# Side-chain chemistry at an antibody interface with MJ0614

This site on MJ0614, an uncharacterized protein from Methanocaldococcus jannaschii, mixes charged side chains with prolines and other nonpolar residues across strands and loops. Covering nonpolar surface is generally favorable, but taking water away from a charge is costly unless a partner replaces it. An antibody Fv has to manage both within one footprint.

Target: MVMFMVFRILGRMTKIEKEIKEEEAKYDLIIKNEAKIEPIVAEEDMEFKQGDIKPIRIKKIKIPPMSVLLICPYGRHRVGHVVAVGEEVPMPIDVEREVDMAMFACGFEGEVKKGDLIGMLLILAAEKRE

Starting Fv: VH: QVQLQESGPGLVKPSETLSLTCTVSGFSISKYSSHWVRQAPGKGLEWLGVIYSGGGTKYNTPFTSRLTISVDTSKNQFSLKLSSVTAADTAVYYCARNKSGSLDHWGQGTLVTVSS VL: EIVLTQSPDFQSVTPKEKVTITCRASQSIWRSLHWYQQKPDQSPKLLIKHAKKLHSGIPSRFSGSGSGTDFTLTINSLEAEDAATYYCQQDFFLPLTFGQGTKLEIK

Computed backbone of the complex, before any changes:
């Protein structure tokens, strides 16, 4: 079993299956030649004050099995940028995952509107190094 | 040696519940995702659903209202229940282990016939 | 749902010849494609994983290639024991789906 855990950092996370020990969190990956970029799009209106870091719903993004996720530094919003994405229940790396929440960090007071592009998600194909 | 073996009744009456158990040896069921796949006579393979090592489940769309997959880690077994069966559910049922995205070990299959 | 279409549905082949079976996906699935062999009254057996990686214990006459939408299973020198039905399967997105199968016969 390939263990690369994606945690919902805030929001609707309803279960933690077990505490993860340091030794269980270590594994090597091979990054493959396949990648895709998906827009992170707000699914609700939300007002932000400077310095706010809080969750916002996003249009769901399906994640293929065996993928590593990175927040792409391009495609940020004028108010702030996405620092993480999350899903309701953390799933192992070797199955399909689906993200529906983004942690948004506000640099300037303003509003994010439904439909706004608030970031980009880089999705890299990977496999576990034996 | 990795082995999976399906067991359960070979004949089920229409409208009743089909119930199968997969007994696993040679590995711990808690370390892999476990799948059910079926094959109607003379037909291709149809994925039914999965139970992940953490207990979460996903079912193929036509079965979401009728299918339950569960696990008993103490017995190294996982099970399938399919309610309200019809003749269309007649098939060979396979359990299989997922390793790194592929189904690398399969049970030998068990034929379940839905008939009056 | 990702549809996998195999070609041909059926092929009769002379021993020692090269056999090519194709699988086309309805959308890009990277290399998340696997090949299985199923002989009559047997369960499927994994041959090739991740498009091109030979599974442990599988003879080297079997090979796989492709990425994205077009994939190929090749048997370089057919042996009589290779008569079977071959399925491709993807695990890129749920539901897992299989091709319709390619039945391979000798002679």
């Amino acid at each position: 079993m390939v263990m690369f855990m994606v945690f919902r950092i805030l929001g609707r996370m309803t279960k933690i299956e077990k505490e993860i020990k340091e030794e269980e969190a270590k594994y090597d990956l091979i990054i493959k030649n396949e990648a895709k970029i998906e827009p992170i799009v707000a699914e609700e209106d939300m007002e932000f004050k400077q310095g706010d870091i809080k969750p916002i719903r996003i249009k769901k993004i399906k994640i293929p099995p065996m993928s590593v996720l990175l927040i792409c530094p391009y495609g940020r919003h004028r108010v702030g940028h996405v620092v993480a994405v999350g899903e309701e229940v953390p799933m192992p790396i070797d199955v399909e995952r689906e993200v529906d929440m983004a942690m948004f960090a506000c640099g300037f007071e303003g509003e994010v509107k439904k439909g706004d592009l608030i970031g980009m998600l880089l999705i890299l194909a990977a496999e576990k190094r034996e | 040696q990795v082995q999976l073996q399906e067991s359960g009744p070979g004949l089920v009456k229409p409208s009743e519940t089909l119930s199968l158990t997969c007994t696993v040896s040679g590995f711990s069921i808690s370390k892999y995702s476990s799948h059910w796949v079926r094959q109607a006579p003379g037909k291709g393979l149809e994925w039914l659903g999965v139970i992940y090592s953490g207990g979460g489940t996903k079912y193929n769309t036509p079965f979401t209202s009728r299918l339950t997959i569960s696990v008993d880690t103490s017995k190294n077994q996982f099970s399938l229940k399919l309610s309200s069966v019809t003749a269309a559910d007649t098939a060979v049922y396979y359990c299989a282990r997922n390793k790194s995205g592929s189904l690398d070990h399969w049970g030998q299959g068990t034929l379940v016939t839905v008939s009056s | 749902e990702i549809v996998l279409t195999q070609s041909p549905d059926f092929q009769s082949v002379t021993p020692k010849e090269k056999v090519t079976i194709t699988c086309r996906a309805s959308q890009s699935i990277w290399r998340s494609l696997h090949w299985y062999q199923q002989k009559p009254d047997q369960s499927p057996k994994l041959l090739i994983k991740h498009a091109k990686k030979l599974h442990s214990g599988i003879p080297s006459r079997f090979s796989g290639s492709g990425s994205g939408t077009d994939f190929t299973l090749t048997i370089n020198s057919l042996e009589a024991e290779d008569a079977a039905t071959y399925y491709c399967q993807q695990d890129f997105f749920l539901p897992l789906t299989f091709g319709q199968g390619t039945k391979l016969e000798i002679k």

All structures and outcomes here are computed predictions, untested by experiment. Numbering runs sequentially along each chain and follows no antibody scheme. Each variant is built on and compared with the reference, meaning the best design so far.

## Light-chain W30L

Let's talk about light-chain W30L, which is predicted to hurt binding. In the reference, this CDR-L1 tryptophan lies against target Glu34, Ala35, Lys36, Pro64, Ile123 and Ala125. With leucine, the complex has no reliable modelled arrangement. Leucine is hydrophobic too, but probably too small to span that surface.

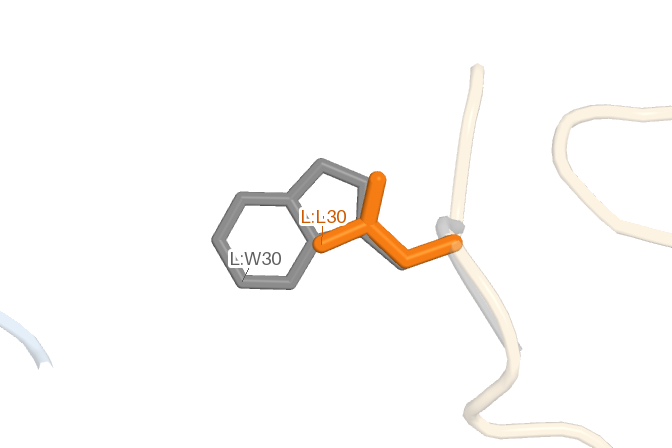
Light-chain W30L, with the old binder overlaid on the new pose, shows the old side chain gray and the new orange; target residues, otherwise blue, are too distant to draw. These views use one predicted model apiece and draw its polar contacts as dashes; only those that persist from model to model count as bonds in the text.

## Light-chain W30G/K53T

The binder bearing light-chain W30G/K53T is predicted to engage the target less tightly than the reference. Glycine removes the tryptophan ring, while threonine removes the CDR-L2 charge that pairs with target Glu127. Either loss could matter, and the new pose is too uncertain to interpret.

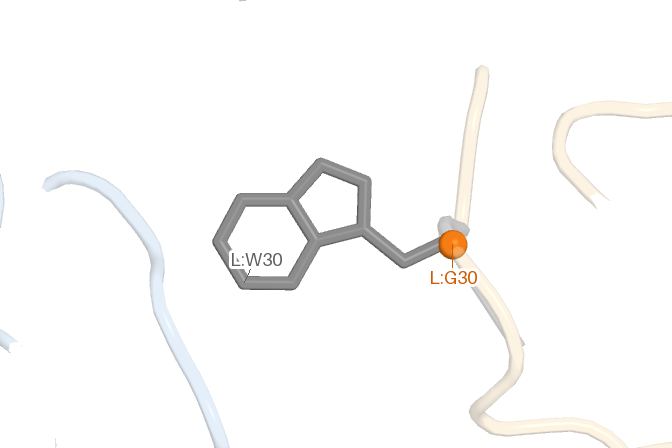
Light-chain W30G, with the old binder overlaid on the new pose and no target residue near enough to draw.

## Heavy-chain Y52F with light-chain W30L/L94Y

According to the prediction, heavy-chain Y52F with light-chain W30L/L94Y makes the binder worse at holding the target. In the reference, heavy-chain Tyr52 rests on target Met91 and Val95, and the light-chain Leu94 backbone hydrogen-bonds to target Glu96. The variant cannot be placed dependably. W30L is unfavorable alone, so this says little about its companions.

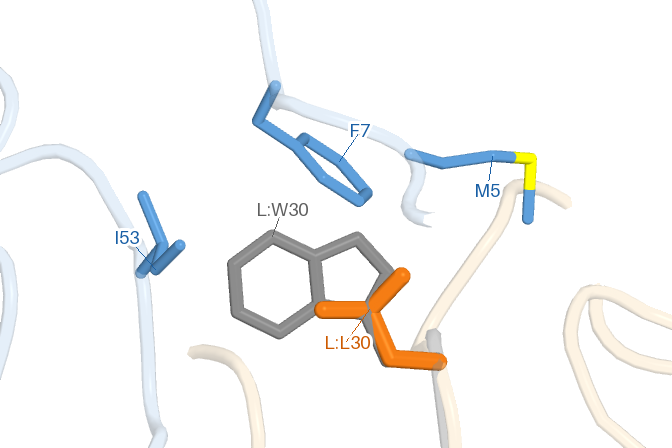
Light-chain W30L, with the old binder overlaid on the new pose, near target Met5, Phe7 and Ile53.

## Light-chain F92L/F93N

Consider light-chain F92L/F93N, which weakens predicted binding. Both CDR-L3 phenylalanines touch target Pro64, and light-chain Phe93 also reaches target Lys62, Ile63 and Glu96. Aromatic faces sit well against proline, so removing both may cost useful packing, although no trustworthy pose emerges to show it.

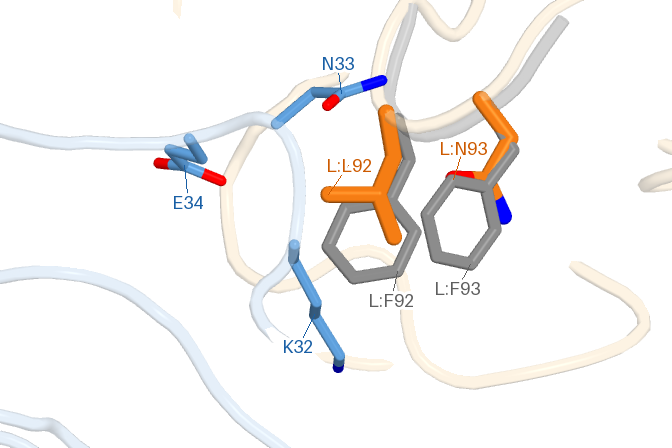
Light-chain F92L/F93N, with the old binder overlaid on the new pose, near target Lys32, Asn33 and Glu34.

## Light-chain R31K/F92Y

With light-chain R31K/F92Y, the binder is expected to engage the target about as tightly as the reference. Light-chain Arg31 forms a salt bridge with target Glu34 but sits near the like charge of target Lys32. Lysine preserves the positive charge and tyrosine the aromatic ring, which may explain the tie, though the new contacts are uncertain. The starting design remains the reference.

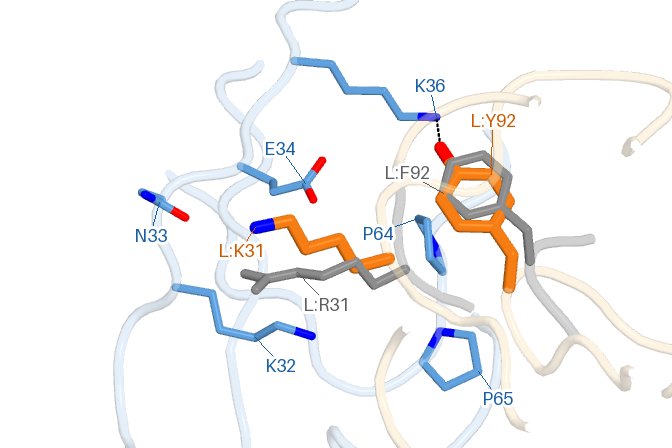
Light-chain R31K/F92Y beside target Lys32, Glu34, Lys36 and Pro64.

## Heavy-chain S33H

The prediction is that heavy-chain S33H makes the binder far better at holding the target. The CDR-H1 serine has no consistent target contact, whereas histidine hydrogen-bonds to target Asp94 and nestles against both it and Val95. The imidazole seems to supply the reach that serine lacks, along with a polar partner for the carboxylate. This variant becomes the reference.

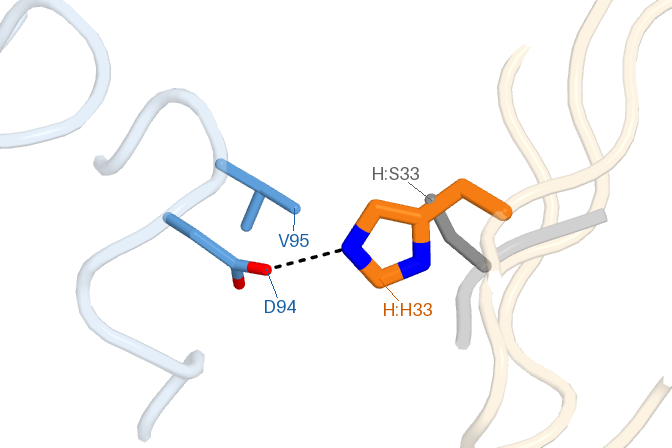
Heavy-chain S33H beside target Asp94 and Val95.

## Heavy-chain H33E with light-chain W30Q/D91A

Take heavy-chain H33E with light-chain W30Q/D91A, which greatly hurts predicted binding. Glutamate puts a negative charge where histidine meets target Asp94, and glutamine gives up the broad tryptophan face. Light-chain Asp91 only grazes target Pro65. The first two mutations are the likelier causes, but the variant has no reliable pose and isolates neither.

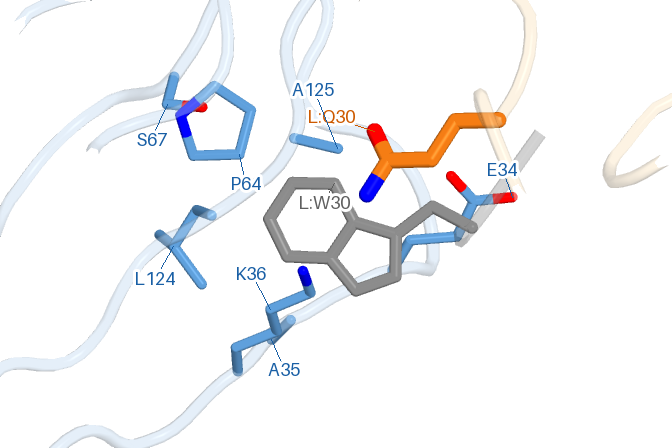
Light-chain W30Q among target Glu34, Lys36, Pro64, Leu124 and Ala125.

## Heavy-chain G54F/N98R/G101Q

The binder bearing heavy-chain G54F/N98R/G101Q is predicted to grip the target more tightly than the reference. None of the replaced residues makes a steady contact. Now Phe54 in CDR-H2 covers target Met91 and Pro92, a good nonpolar match, while Arg98 and Gln101 in CDR-H3 hydrogen-bond to the backbone of target Asp94. Heavy-chain His33 loses its packing against that aspartate. The gain belongs to the set, and all three mutations carry forward.

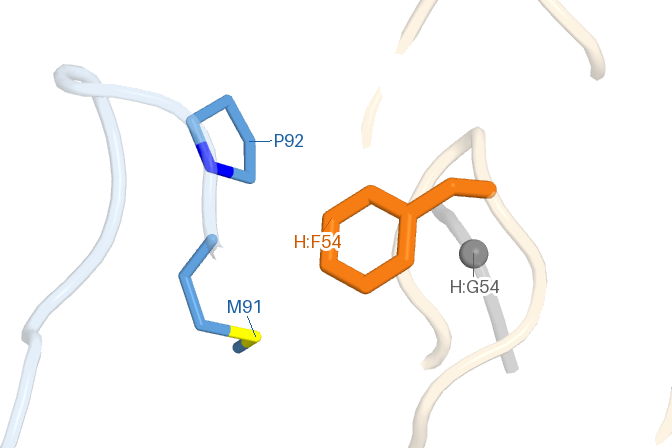
Heavy-chain G54F beside target Met91 and Pro92.

## Light-chain W30L in the Phe54 background

According to the prediction, light-chain W30L loosens this reference's hold on the target. Of the tryptophan's contacts, leucine keeps only target Glu34. Elsewhere, heavy-chain Gln101 loses its bond to target Asp94, and heavy-chain Phe54 picks up target Lys15 and Glu19. Such distant changes suggest that the tryptophan helps seat the whole Fv.

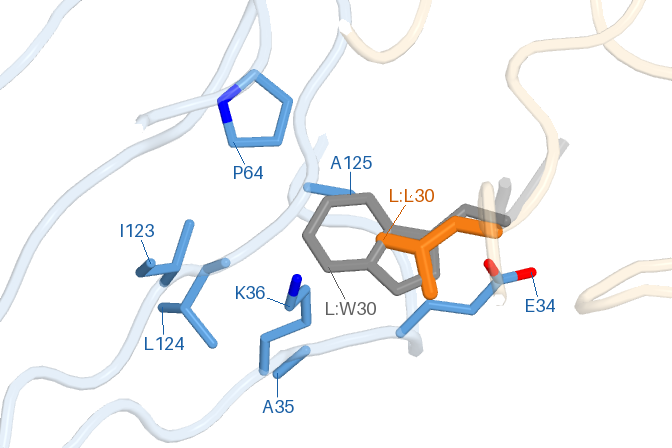
Light-chain W30L among target Glu34, Lys36, Pro64 and Ile123.

## Light-chain F93D

Let's look at light-chain F93D, which is computed to hurt binding. Aspartate gains a salt bridge with target Lys62 but surrenders the ring's packing against target Lys62, Ile63 and Pro64. A surface ion pair competes with water, and this one apparently cannot repay the lost nonpolar contact.

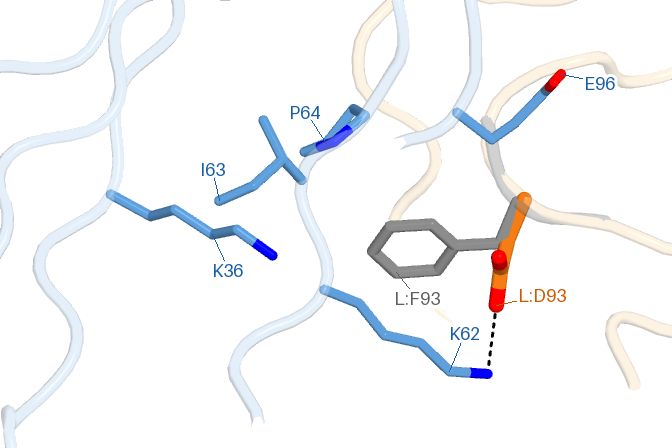
Light-chain F93D beside target Lys62, Ile63 and Pro64.

## Light-chain F93Y

The binder bearing light-chain F93Y is modelled to engage the target about as tightly as the reference. Tyrosine stays against target Lys62 and Pro64, loses Ile63 and adds a hydrogen bond to Lys36. The heavy chain also picks up target Met1 and Met3. These exchanges seem to balance, and the reference keeps phenylalanine.

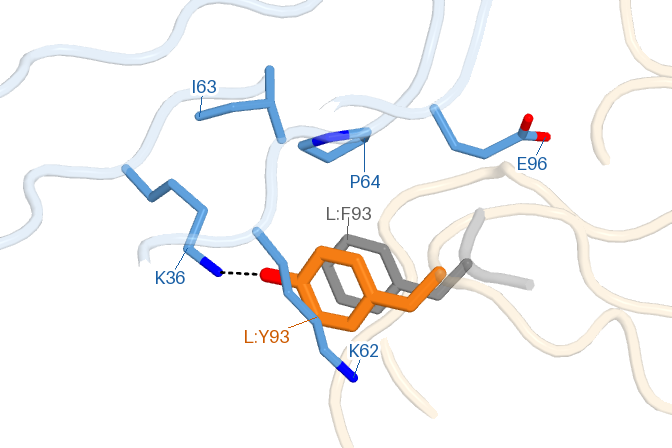
Light-chain F93Y beside target Lys36, Lys62 and Pro64.

## Heavy-chain Y52P

In the prediction, heavy-chain Y52P makes the binder worse at holding the target. Tyrosine spans target Met91 and Val95, whereas proline meets Pro92 instead. Heavy-chain His33 and Phe54 gain some packing, but heavy-chain Gln101 loses its bond to target Asp94. Proline offers less surface and restricts the backbone, and either could unsettle CDR-H2.

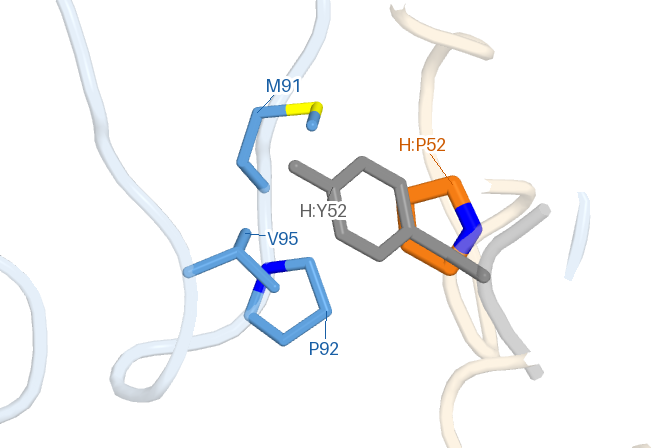
Heavy-chain Y52P beside target Met91, Pro92 and Val95.

## Heavy-chain R98M

Now consider heavy-chain R98M, which slightly helps predicted binding. Arginine's hydrogen bond to the backbone of target Asp94 disappears, and methionine finds no lasting partner on the target. Heavy-chain His33 regains packing against that aspartate, while light-chain Leu94 loses packing against target Glu96. The contacts do not explain the small gain, but the methionine carries forward.

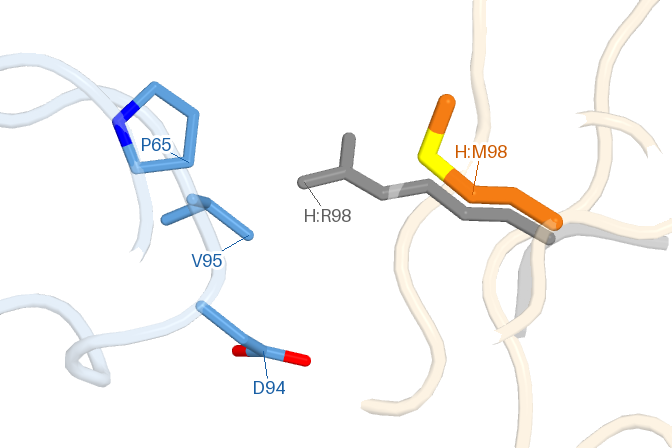
Heavy-chain R98M with target Pro65, Asp94 and Val95.

## Light-chain R31S/F92Y

With light-chain R31S/F92Y, the binder is predicted to engage the target slightly more tightly. In this reference, light-chain Arg31 merely brushes target Lys32, Asn33 and Glu34, whereas serine hydrogen-bonds to Glu34 through both backbone and side chain. Light-chain Tyr92 keeps its ring on target Pro64 and adds a hydrogen bond to target Lys36.

Both hydroxyls plausibly suit these charged partners. Neither mutation is isolated, and F92Y gives no gain in its earlier pairing with R31K. The pair joins the reference.

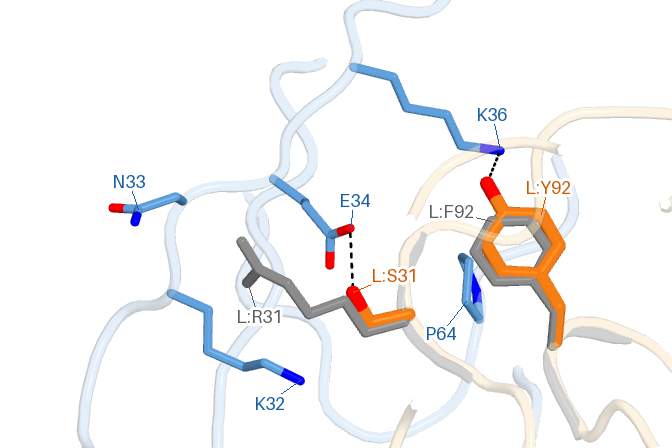
Light-chain R31S/F92Y beside target Glu34, Lys36 and Pro64.

## Light-chain S31K/F93K

According to the prediction, light-chain S31K/F93K makes the binder far worse at holding the target. Light-chain Lys31 trades serine's hydrogen bonds for a salt bridge with target Glu34. Light-chain Lys93 touches only target Lys62, a like charge, abandoning Ile63, Pro64 and Glu96. Light-chain Trp30 also slips off target Ile123 and Leu124. The lost packing probably outweighs the new ion pair.

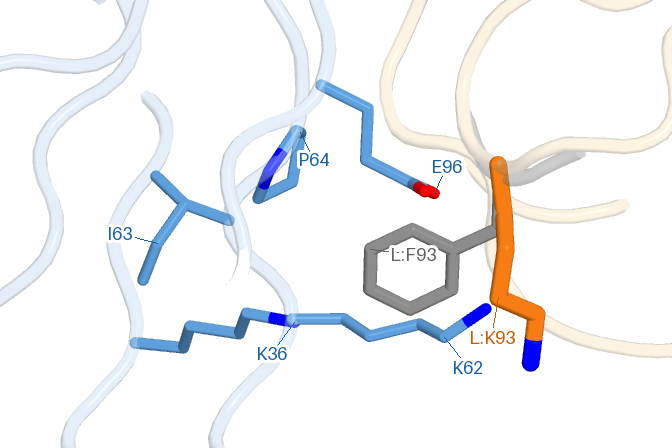
Light-chain F93K beside target Lys62, Ile63, Pro64 and Glu96.

## Light-chain Y92M

Let's turn to light-chain Y92M, which is expected to hurt binding. Methionine still reaches target Pro64, but the hydrogen bond to target Lys36 goes, and neighboring light-chain Phe93 leaves target Ile63. New heavy-chain contacts with target Met1, Val2 and Pro65 apparently do not compensate. Tyrosine's hydroxyl and rigid ring may both contribute.

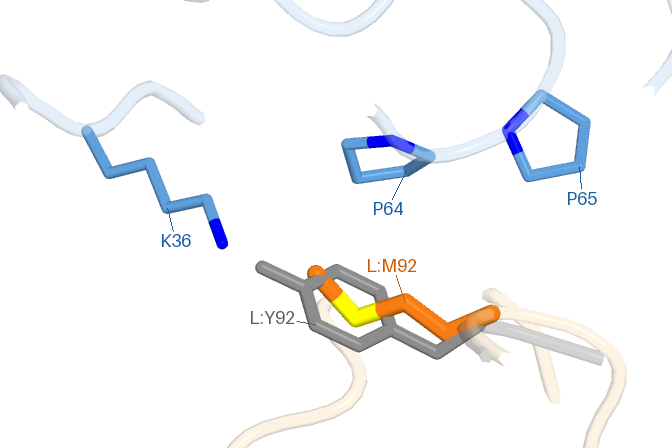
Light-chain Y92M beside target Lys36, Pro64 and Pro65.

## Light-chain D91S/F93L

The binder bearing light-chain D91S/F93L is predicted to hold on about as tightly as the reference. Serine, like aspartate, only skims target Pro65. Leucine loses target Lys62 and Ile63 but retains Pro64 and Glu96. At least in this pairing, nonpolar bulk seems sufficient at light-chain position 93 without an aromatic ring. The reference is unchanged.

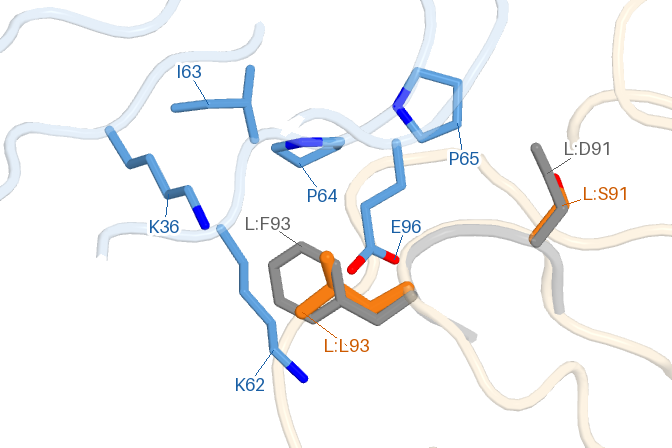
Light-chain D91S/F93L beside target Pro64, Pro65 and Glu96.

## Light-chain W30L in the Ser31/Tyr92 background

The prediction has light-chain W30L weakening the binder's hold here too. Leucine touches target Glu34 and Lys36 but misses Ala35, Pro64 and the strand from Ile123 to Ala125. Light-chain Tyr92 also loses its hydrogen bond to target Lys36. The neighboring hydroxyls appear unable to make up for the missing indole.

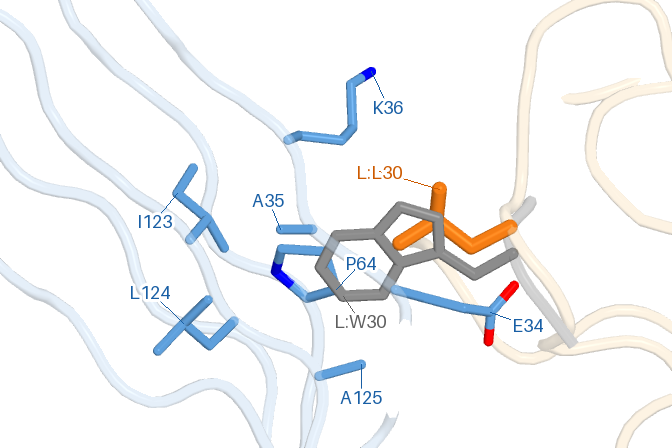
Light-chain W30L among target Glu34, Lys36, Pro64, Ile123 and Ala125.

## The best design and what this target favors

The best design carries heavy-chain S33H/G54F/N98M/G101Q and light-chain R31S/F92Y relative to the start. It is predicted to bind far better than the starting Fv, and its interface is modelled with confidence.

Final Fv: VH: QVQLQESGPGLVKPSETLSLTCTVSGFSISKYHSHWVRQAPGKGLEWLGVIYSFGGTKYNTPFTSRLTISVDTSKNQFSLKLSSVTAADTAVYYCARMKSQSLDHWGQGTLVTVSS VL: EIVLTQSPDFQSVTPKEKVTITCRASQSIWSSLHWYQQKPDQSPKLLIKHAKKLHSGIPSRFSGSGSGTDFTLTINSLEAEDAATYYCQQDYFLPLTFGQGTKLEIK

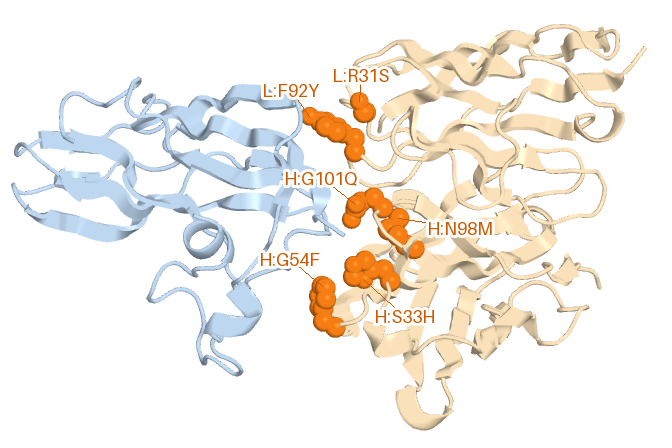
The whole final complex, with the target pale blue, the binder pale orange and side chains that differ from the start as orange spheres.

On the light chain, the predictions favor broad packing around target Pro64, edged with hydrogen bonds. Position 30 prefers tryptophan to leucine in every background tested. Position 92 prefers tyrosine to methionine, and does well alongside a serine at 31 that bonds to target Glu34. Position 93 favors a bulky, largely nonpolar side chain: phenylalanine, tyrosine or, together with D91S, leucine. Light-chain Lys53 and the Leu94 backbone pair with target Glu127 and Glu96 respectively, although neither position is tested alone.

On the heavy chain, the predictions favor engaging the target loop from Met91 to Val95. Histidine at 33, bonded to target Asp94, gives the clearest gain from a single mutation. Heavy-chain Tyr52 and Phe54 cover the loop's nonpolar residues and heavy-chain Gln101 meets its backbone, though the latter two are supported only as part of a group. Heavy-chain position 98 needs no direct contact.

The predictions argue against shrinking light-chain Trp30, putting proline at heavy-chain position 52, or placing a charge at light-chain position 93. At this site, variants that gain a salt bridge while giving up aromatic packing are predicted to bind less well.